# Fitting an antibody Fv to an acyl carrier protein

A serine just after an aspartate is the landmark of this site, the motif where acyl carrier proteins typically carry their phosphopantetheine arm. Our target is an acyl carrier protein from Eubacteriales, and the binder is an antibody Fv.

Target sequence: MDRNEILNKLREIFSDKLKIVSNPEMVNESTNLSTDYNIDSMKVISLIVELEELFGISIDSEDITIETLTEVGKLITFIENGK

Starting design: VH: DVQLQESGPSLVKPSQTLSLTCSVTGDSMTLGESSWIRKFPGNRLEYMGFVPSERLIYYNPSLKSRISITRDTSKNQYYLDLNSVTTEDTATYYCANNFVEYWGQGTLVTVSA VL: DIVLTQSPATLSVTPGNSVSLSCRASQSISTQLHWYQQKSHESPRLLIKYGNQLVSGIPSRFSGSGSGTDFTLSINSVETEDFGMYFCQQSRGFQFTFGGGTKLEIK

Predicted complex (target, then binder):
Amino acid sequence: MDRNEILNKLREIFSDKLKIVSNPEMVNESTNLSTDYNIDSMKVISLIVELEELFGISIDSEDITIETLTEVGKLITFIENGK
Amino acid sequence: DVQLQESGPSLVKPSQTLSLTCSVTGDSMTLGESSWIRKFPGNRLEYMGFVPSERLIYYNPSLKSRISITRDTSKNQYYLDLNSVTTEDTATYYCANNFVEYWGQGTLVTVSA
Amino acid sequence: DIVLTQSPATLSVTPGNSVSLSCRASQSISTQLHWYQQKSHESPRLLIKYGNQLVSGIPSRFSGSGSGTDFTLSINSVETEDFGMYFCQQSRGFQFTFGGGTKLEIK
């Protein structure tokens, strides 16, 4: 799965599942969910659940930081590497 | 809709382990964040912890040495174990899901000699 | 921990009148505050999320406002079914905390 395909799936999660983004096309690799979309800890937890379901990856809090989860470019890299 | 039901003992002796089960039923058969919350006498609510995935666990720091939350997705259940209880652990225990939009009915657990 | 202080502890109101309940945070939590109702012998029910977002199925007489540290839950024209406890809860940090509650009772 290439980076653009991952980005499109993340746009769907942010818009449809988490409902934190009204215009998903504005989300790109430079997007920071914390500063740009006021994401809170409840939404971060929801994001983790959706990522494990959609991408079939195991996310461990010791392996990933809140920074990695909320910076879209870093999140795509994490998904690309399979963890 | 999702329904949650707590089950377990209503009386536990001091120094024992309190063990509760949350059964999740309904059209959406997801355990979500698998939260446990308790309400003390006097109406104080306390978040005990949550497990949003198999490998991510958060516990209230005041309980971290005594608490365990585990999940069994095949049974649509998750569990609370609270070790070494005292009378101060007497409370109504709730399981909750979907960022606490869905709550169980609550079960009163009394810790008494 | 982020401390939430609710006031008043008890609020007596005649049905048909309007009330406002206060929740104050010990530090800024942006709009990351949620309101719950708990009636006697019932589980808590989410009313308002993220400061002002009314949950589906909750009557429109409920509304929320505020940001930062000062938040208000308003009930316009209180009905007899509205009496009970009201709690605020913050989600800014992973350690979610609740306020001490406000009891809404008949005057």

All structures and outcomes here are computed predictions, and none has been measured. Binder residues are marked VH or VL, while unmarked ones belong to the target. Numbering runs sequentially along each chain, without an antibody scheme.

## Design 1

VH S53G/F99H with VL Q32S is predicted to improve binding over the start, which has no reliable placement on the target. Now VH H99 rests against M42 and S46 and hydrogen-bonds to S46, while VL S32 hydrogen-bonds to D40. VH G53 only grazes I48 and E52. The polar pairings plausibly help locate the Fv, though the credit is shared. This becomes the running best.

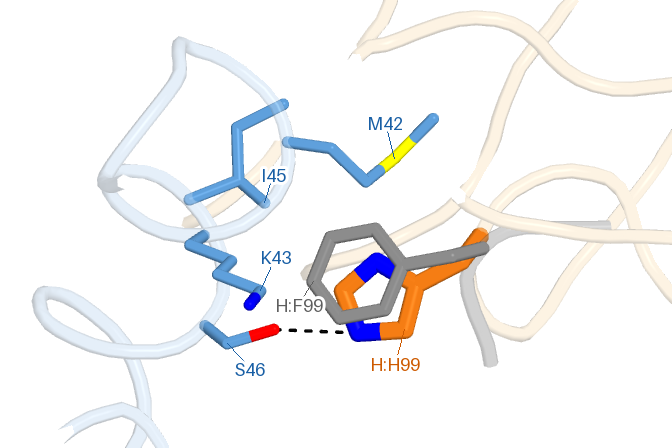
VH F99H beside M42, I45 and S46, with the old side chain gray, the new one orange and target residues blue. Each close-up shows one of several predicted models, with close polar atoms joined by dashes; the text counts only contacts that most of the models share.

## Design 2

VH R55T with VL S91T/F96P is predicted to bind worse and is dropped. In the running best, VH R55 forms a salt bridge with D60, VL S91 hydrogen-bonds to D40, and VL F96 covers M42 and I45. The variant cannot be placed with confidence, so damage to these contacts is only an inference.

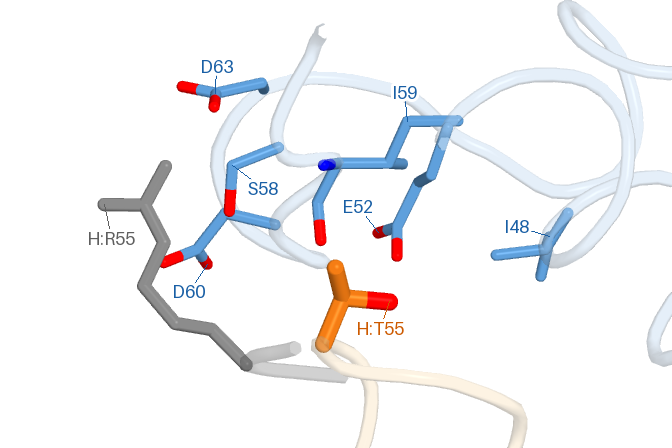
VH R55T near S58, I59 and D60, with the variant laid onto the earlier pose.

## Design 3

VL S32D/S91V/G93D is expected to reduce affinity sharply, and no dependable pose emerges. Both serines hydrogen-bond to D40 in the running best, whereas VL G93 merely brushes S41. Removing those hydroxyls and setting a carboxylate beside D40 probably trades attraction for repulsion. The running best stands.

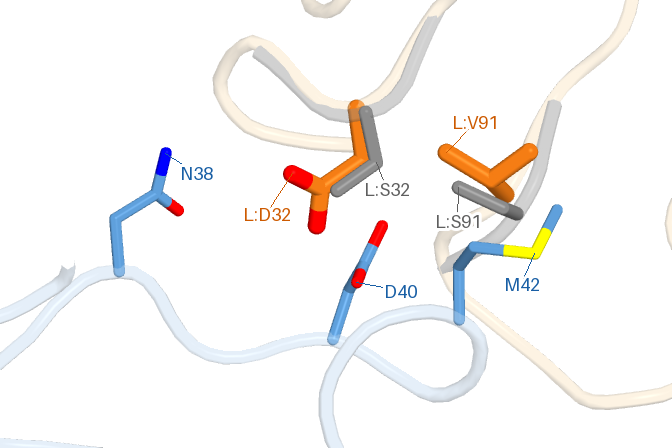
VL S32D/S91V around N38, D40 and M42, superposed on the earlier pose.

## Design 4

With VH E33P/R55G, predicted binding is about the same. VH position 33 moves its contact from I45 to V49, and the glycine gives up the D60 salt bridge. Meanwhile, VL backbone bonds to S41 rearrange and VL F94 reaches I45, which may compensate. Neither mutation is kept.

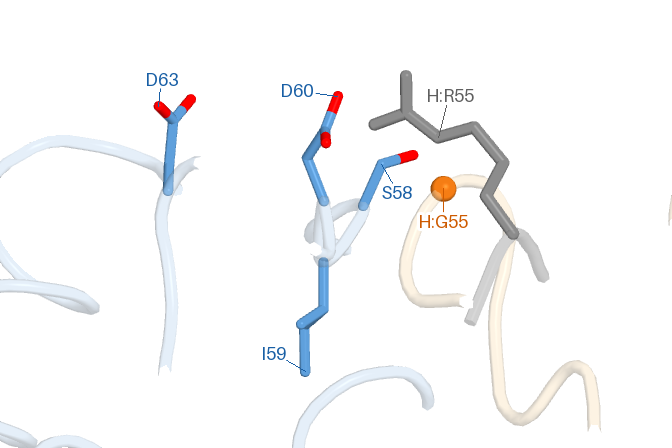
VH R55G opposite S58, I59, D60 and D63.

## Design 5

VH E54R is expected to enhance affinity and joins the running best. The arginine keeps the backbone hydrogen bond to E52, lies against that residue and bonds to the backbone of target I57. VH L56 also gains a main-chain pairing with I59. Replacing a negative charge with a positive one likely suits this acidic stretch.

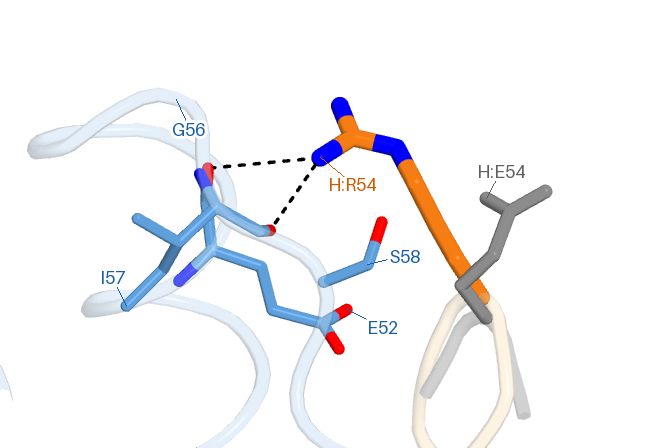
VH E54R with target residues E52, G56, I57 and S58.

## Design 6

Combining VH P52R with VL S91M/R92L is predicted to impair binding. The VL side chains lose hydrogen bonds to D40, N38 and the I39 backbone, although main-chain bonding to S41 survives. VH position 52 shifts from I45 to V49, and the pairing with I59 disappears. Nonpolar side chains seem poor substitutes at the polar loop, but the VH mutation may also contribute. All are discarded.

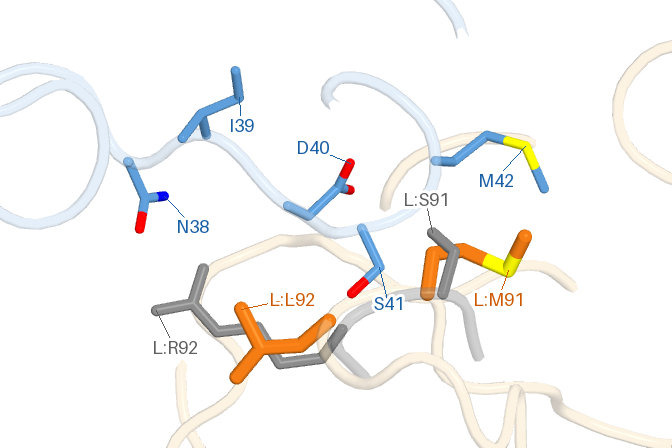
VL S91M/R92L along the target segment from N38 to M42.

## Design 7

VH R54L with VL S30A/R92P is predicted to bind far worse, and the running best is unchanged. The mutations remove side chains that hydrogen-bond to N38 and to the backbones of target I39 and I57. Losing both arginines against an acidic protein could be costly, but the new pose is too uncertain to tell.

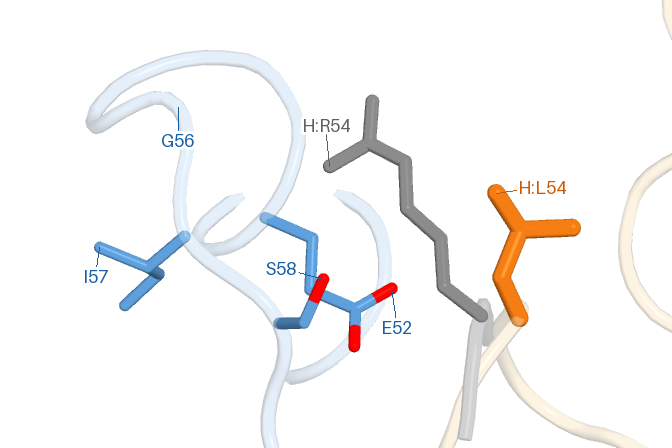
VH R54L near target E52, I57 and S58, overlaid on the earlier pose.

## Design 8

VH F50R/Y58Q/H99K is expected to reduce affinity and is set aside. VH K99 still touches M42 but lacks histidine's bond to S46. VH R50 keeps the I45 contact, perhaps at the price of a charge beside a nonpolar surface. VH position 58 has no consistent contact either way.

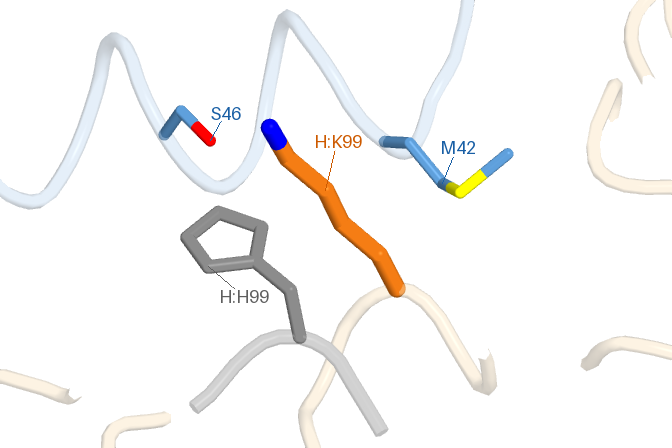
VH H99K next to M42 and S46.

## Design 9

VH L31N/L56F is predicted to bind better and becomes the running best. The leucine at VH 56 touches I48, I59 and S61; phenylalanine keeps I48, S61 and the backbone pairing with I59 while reaching I66 and L69. Its neighbours VH R55 and VH I57 gain backbone bonds to S61. Fuller coverage of the hydrophobic patch is the likely explanation, although VH N31, now skimming V49 and E53, cannot be excluded.

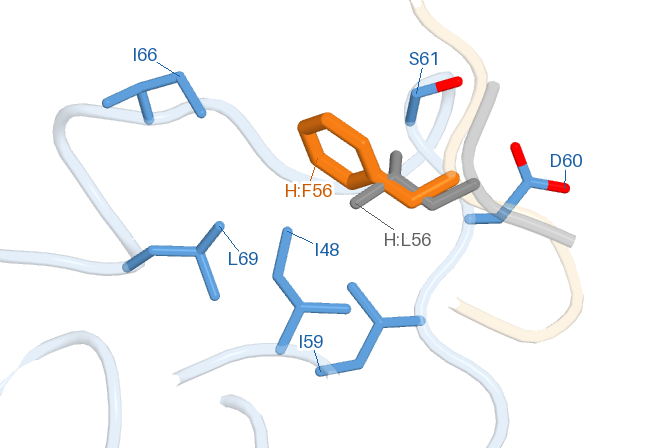
VH L56F among I48, I59, S61, I66 and L69.

## Design 10

For VH N98E with VL Y50I, the prediction is much worse binding, so neither is retained. Isoleucine still touches D40 but loses tyrosine's hydrogen bond to it and the contact with K43. VH position 98 loses its faint touch on M42 and I45, and VH R55 lets go of D60 and S61. Both the missing hydroxyl and the added charge may matter.

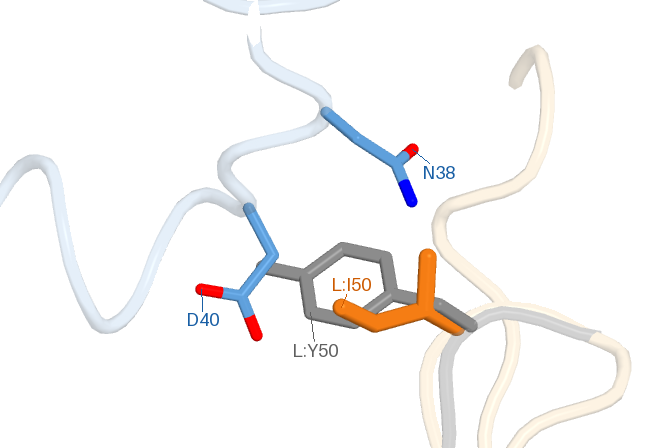
VL Y50I by N38 and D40, with the old binder laid onto the new pose.

## Design 11

VH I57Y with VL R92Y is predicted to impair binding and is not kept. Both positions preserve their backbone bonds, to S61 and S41 respectively, and VH Y57 adds packing against S61. VL Y92, however, loses the hydrogen bond to N38. That loss, along with the positive charge near D40, may outweigh the added packing.

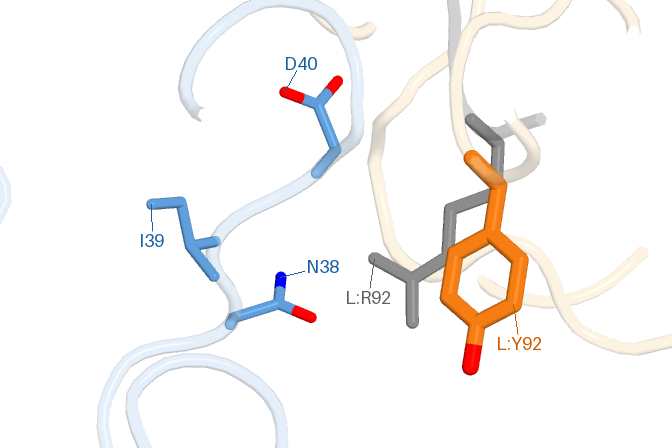
VL R92Y facing N38, I39 and D40.

## Design 12

On its own, VH R55Q is expected to reduce affinity, so arginine stays. Glutamine gives up the D60 contact and the backbone pairing with S61, and VH H99 loses its bond to S46. Arginine probably helps seat this loop, although the tolerated glycine in design 4 suggests its value depends on context.

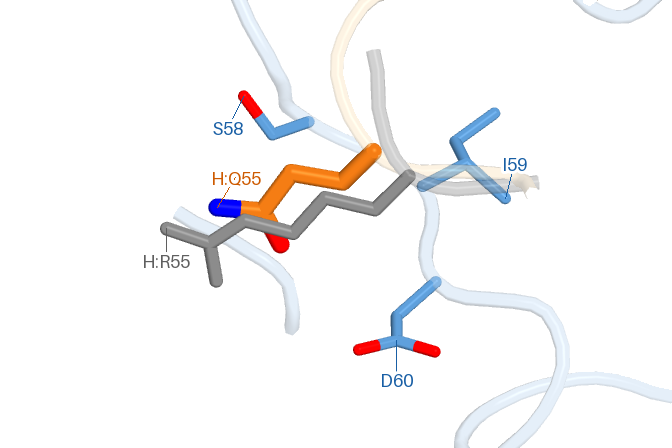
VH R55Q alongside S58, I59 and D60.

## Design 13

VH G53H with VL G93P is predicted to impair binding severely, leaving no trustworthy pose. In the running best, VH G53 sits close to I48 and E52, and the backbone of VL G93 bonds to S41. Histidine might crowd the first site, while proline lacks an amide hydrogen and could distort the second. The running best holds.

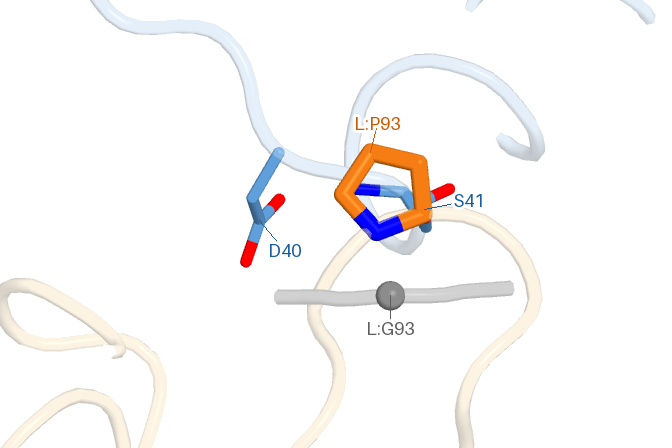
VL G93P beside D40 and S41, placed on the earlier pose.

## Design 14

VL R92Y/F96L is predicted to bind worse and is also dropped. Tyrosine loses arginine's bonds to N38 and S41, and leucine only brushes S41 and M42 where phenylalanine covers M42 and I45. The result echoes design 11 and suggests a preference for VL R92, though neither design isolates it.

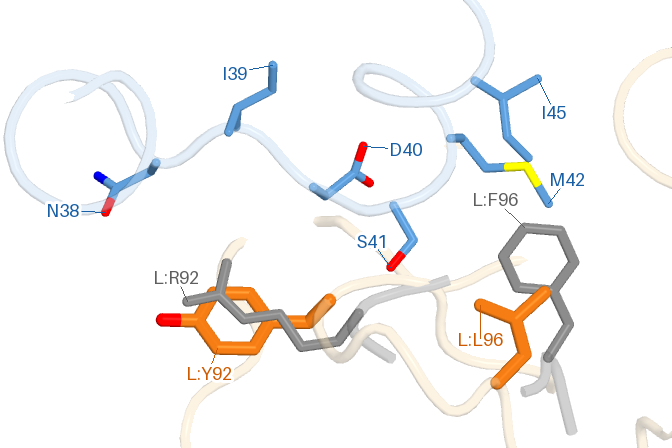
VL R92Y/F96L with N38, D40, S41, M42 and I45.

## Design 15

VH G53S/I57R with VL T31D leaves expected affinity essentially unchanged and is not carried forward. VH S53 gains a hydrogen bond to E52 as VH R54 loses its hold there, possibly an even trade. VH R57 keeps the backbone bond to S61, and VL D31 just reaches N38. Glycine therefore seems dispensable at VH 53.

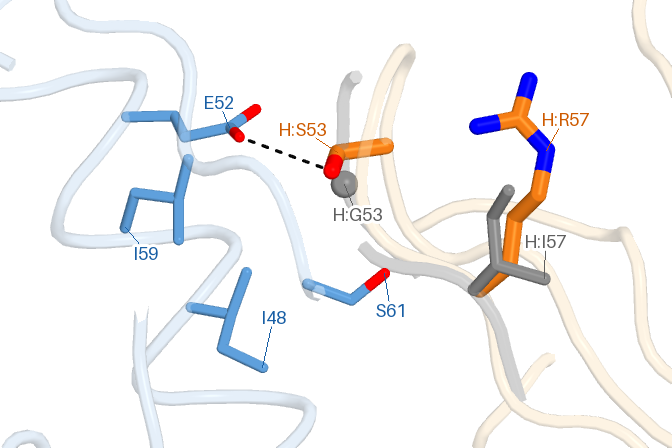
VH G53S/I57R near I48, E52, I59 and S61.

## Design 16

VH F50S/F56Y is predicted to bind about as well as the running best, which stays. Serine loses the I45 contact, and tyrosine keeps I48, S61 and the I59 pairing but no longer reaches I66 or L69. The contacts do not explain why these losses cost so little.

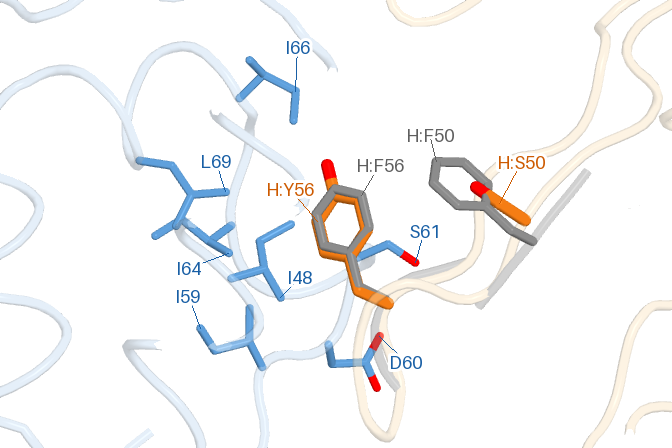
VH F50S/F56Y with I48, I59, S61, I66 and L69.

## Design 17

The reversion VH H99F is expected to reduce affinity, so histidine remains. Phenylalanine covers M42 and I45 but cannot hydrogen-bond to S46, and VH backbone bonds to S61 are lost too. This single mutation supports the idea that the position benefits from a polar partner for S46 as well as packing.

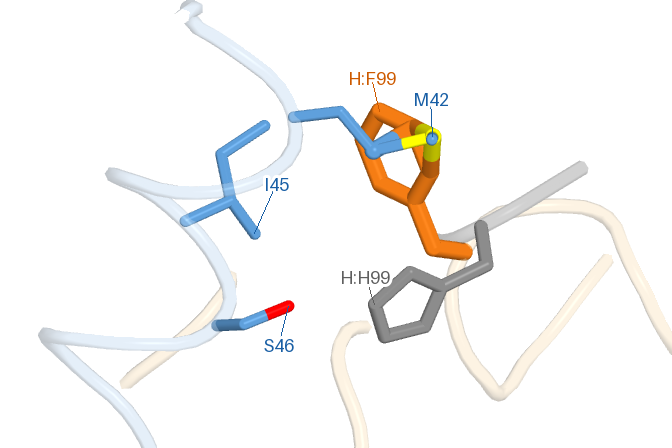
VH H99F against M42, I45 and S46.

## Design 18

VH P52V with VL G93E is predicted to improve binding greatly, and both are kept. Valine touches I45 and I48, where proline reaches only I45. VL E93 loses glycine's backbone bond to S41, but VL R92 settles against D40, VH H99 reaches I45 and VH R55 adds a backbone bond to S61. Other contacts lapse, including VH F56 with I66. A closer fit on the helix is plausible, but neither mutation is isolated, and the contacts only partly explain so large a gain.

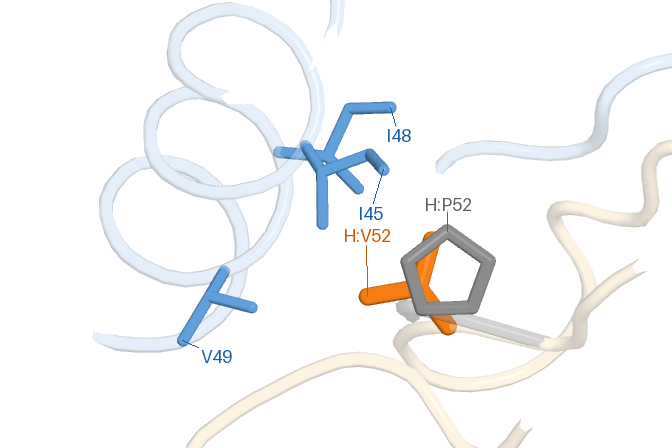
VH P52V beside I45, I48 and V49.

## The final design

Design 18 is the overall best, with a confidently modelled interface and far better predicted binding than the start. It carries VH L31N/P52V/S53G/E54R/L56F/F99H and VL Q32S/G93E.

Final sequence: VH: DVQLQESGPSLVKPSQTLSLTCSVTGDSMTNGESSWIRKFPGNRLEYMGFVVGRRFIYYNPSLKSRISITRDTSKNQYYLDLNSVTTEDTATYYCANNHVEYWGQGTLVTVSA VL: DIVLTQSPATLSVTPGNSVSLSCRASQSISTSLHWYQQKSHESPRLLIKYGNQLVSGIPSRFSGSGSGTDFTLSINSVETEDFGMYFCQQSREFQFTFGGGTKLEIK

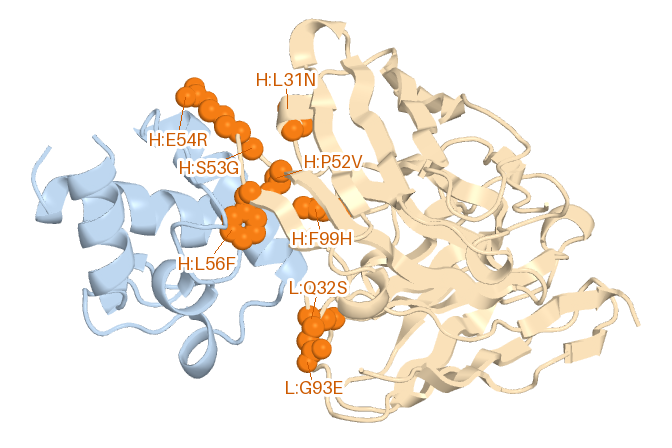
The final complex, with the target pale blue, the binder pale orange and side chains that differ from the start as orange spheres.

## What this target wants

Around N38, D40 and S41, the predictions favor hydrogen-bond donors: hydroxyls at VL S32, VL Y50 and VL S91 for D40, and VL S30 and VL R92 for N38. The third VL binding loop holds S41 through its backbone.

Along the helix, they favor nonpolar packing from VL F96 on M42, VL F94 on V44 and VH V52 on I45 and I48, with VH H99 supplying both packing and a bond to S46. Toward E52 and D60, they favor arginines at VH 54 and VH 55, followed by an aromatic ring at VH 56, in a loop whose backbone pairs with I59 and S61.

They disfavor designs that strip the donors around D40, put proline into the third VL loop, or place a bulky residue at VH 53, although these warnings come from combined mutations. Charge is best judged locally: even against this acidic target, the design with the best predicted binding adds a glutamate at VL 93.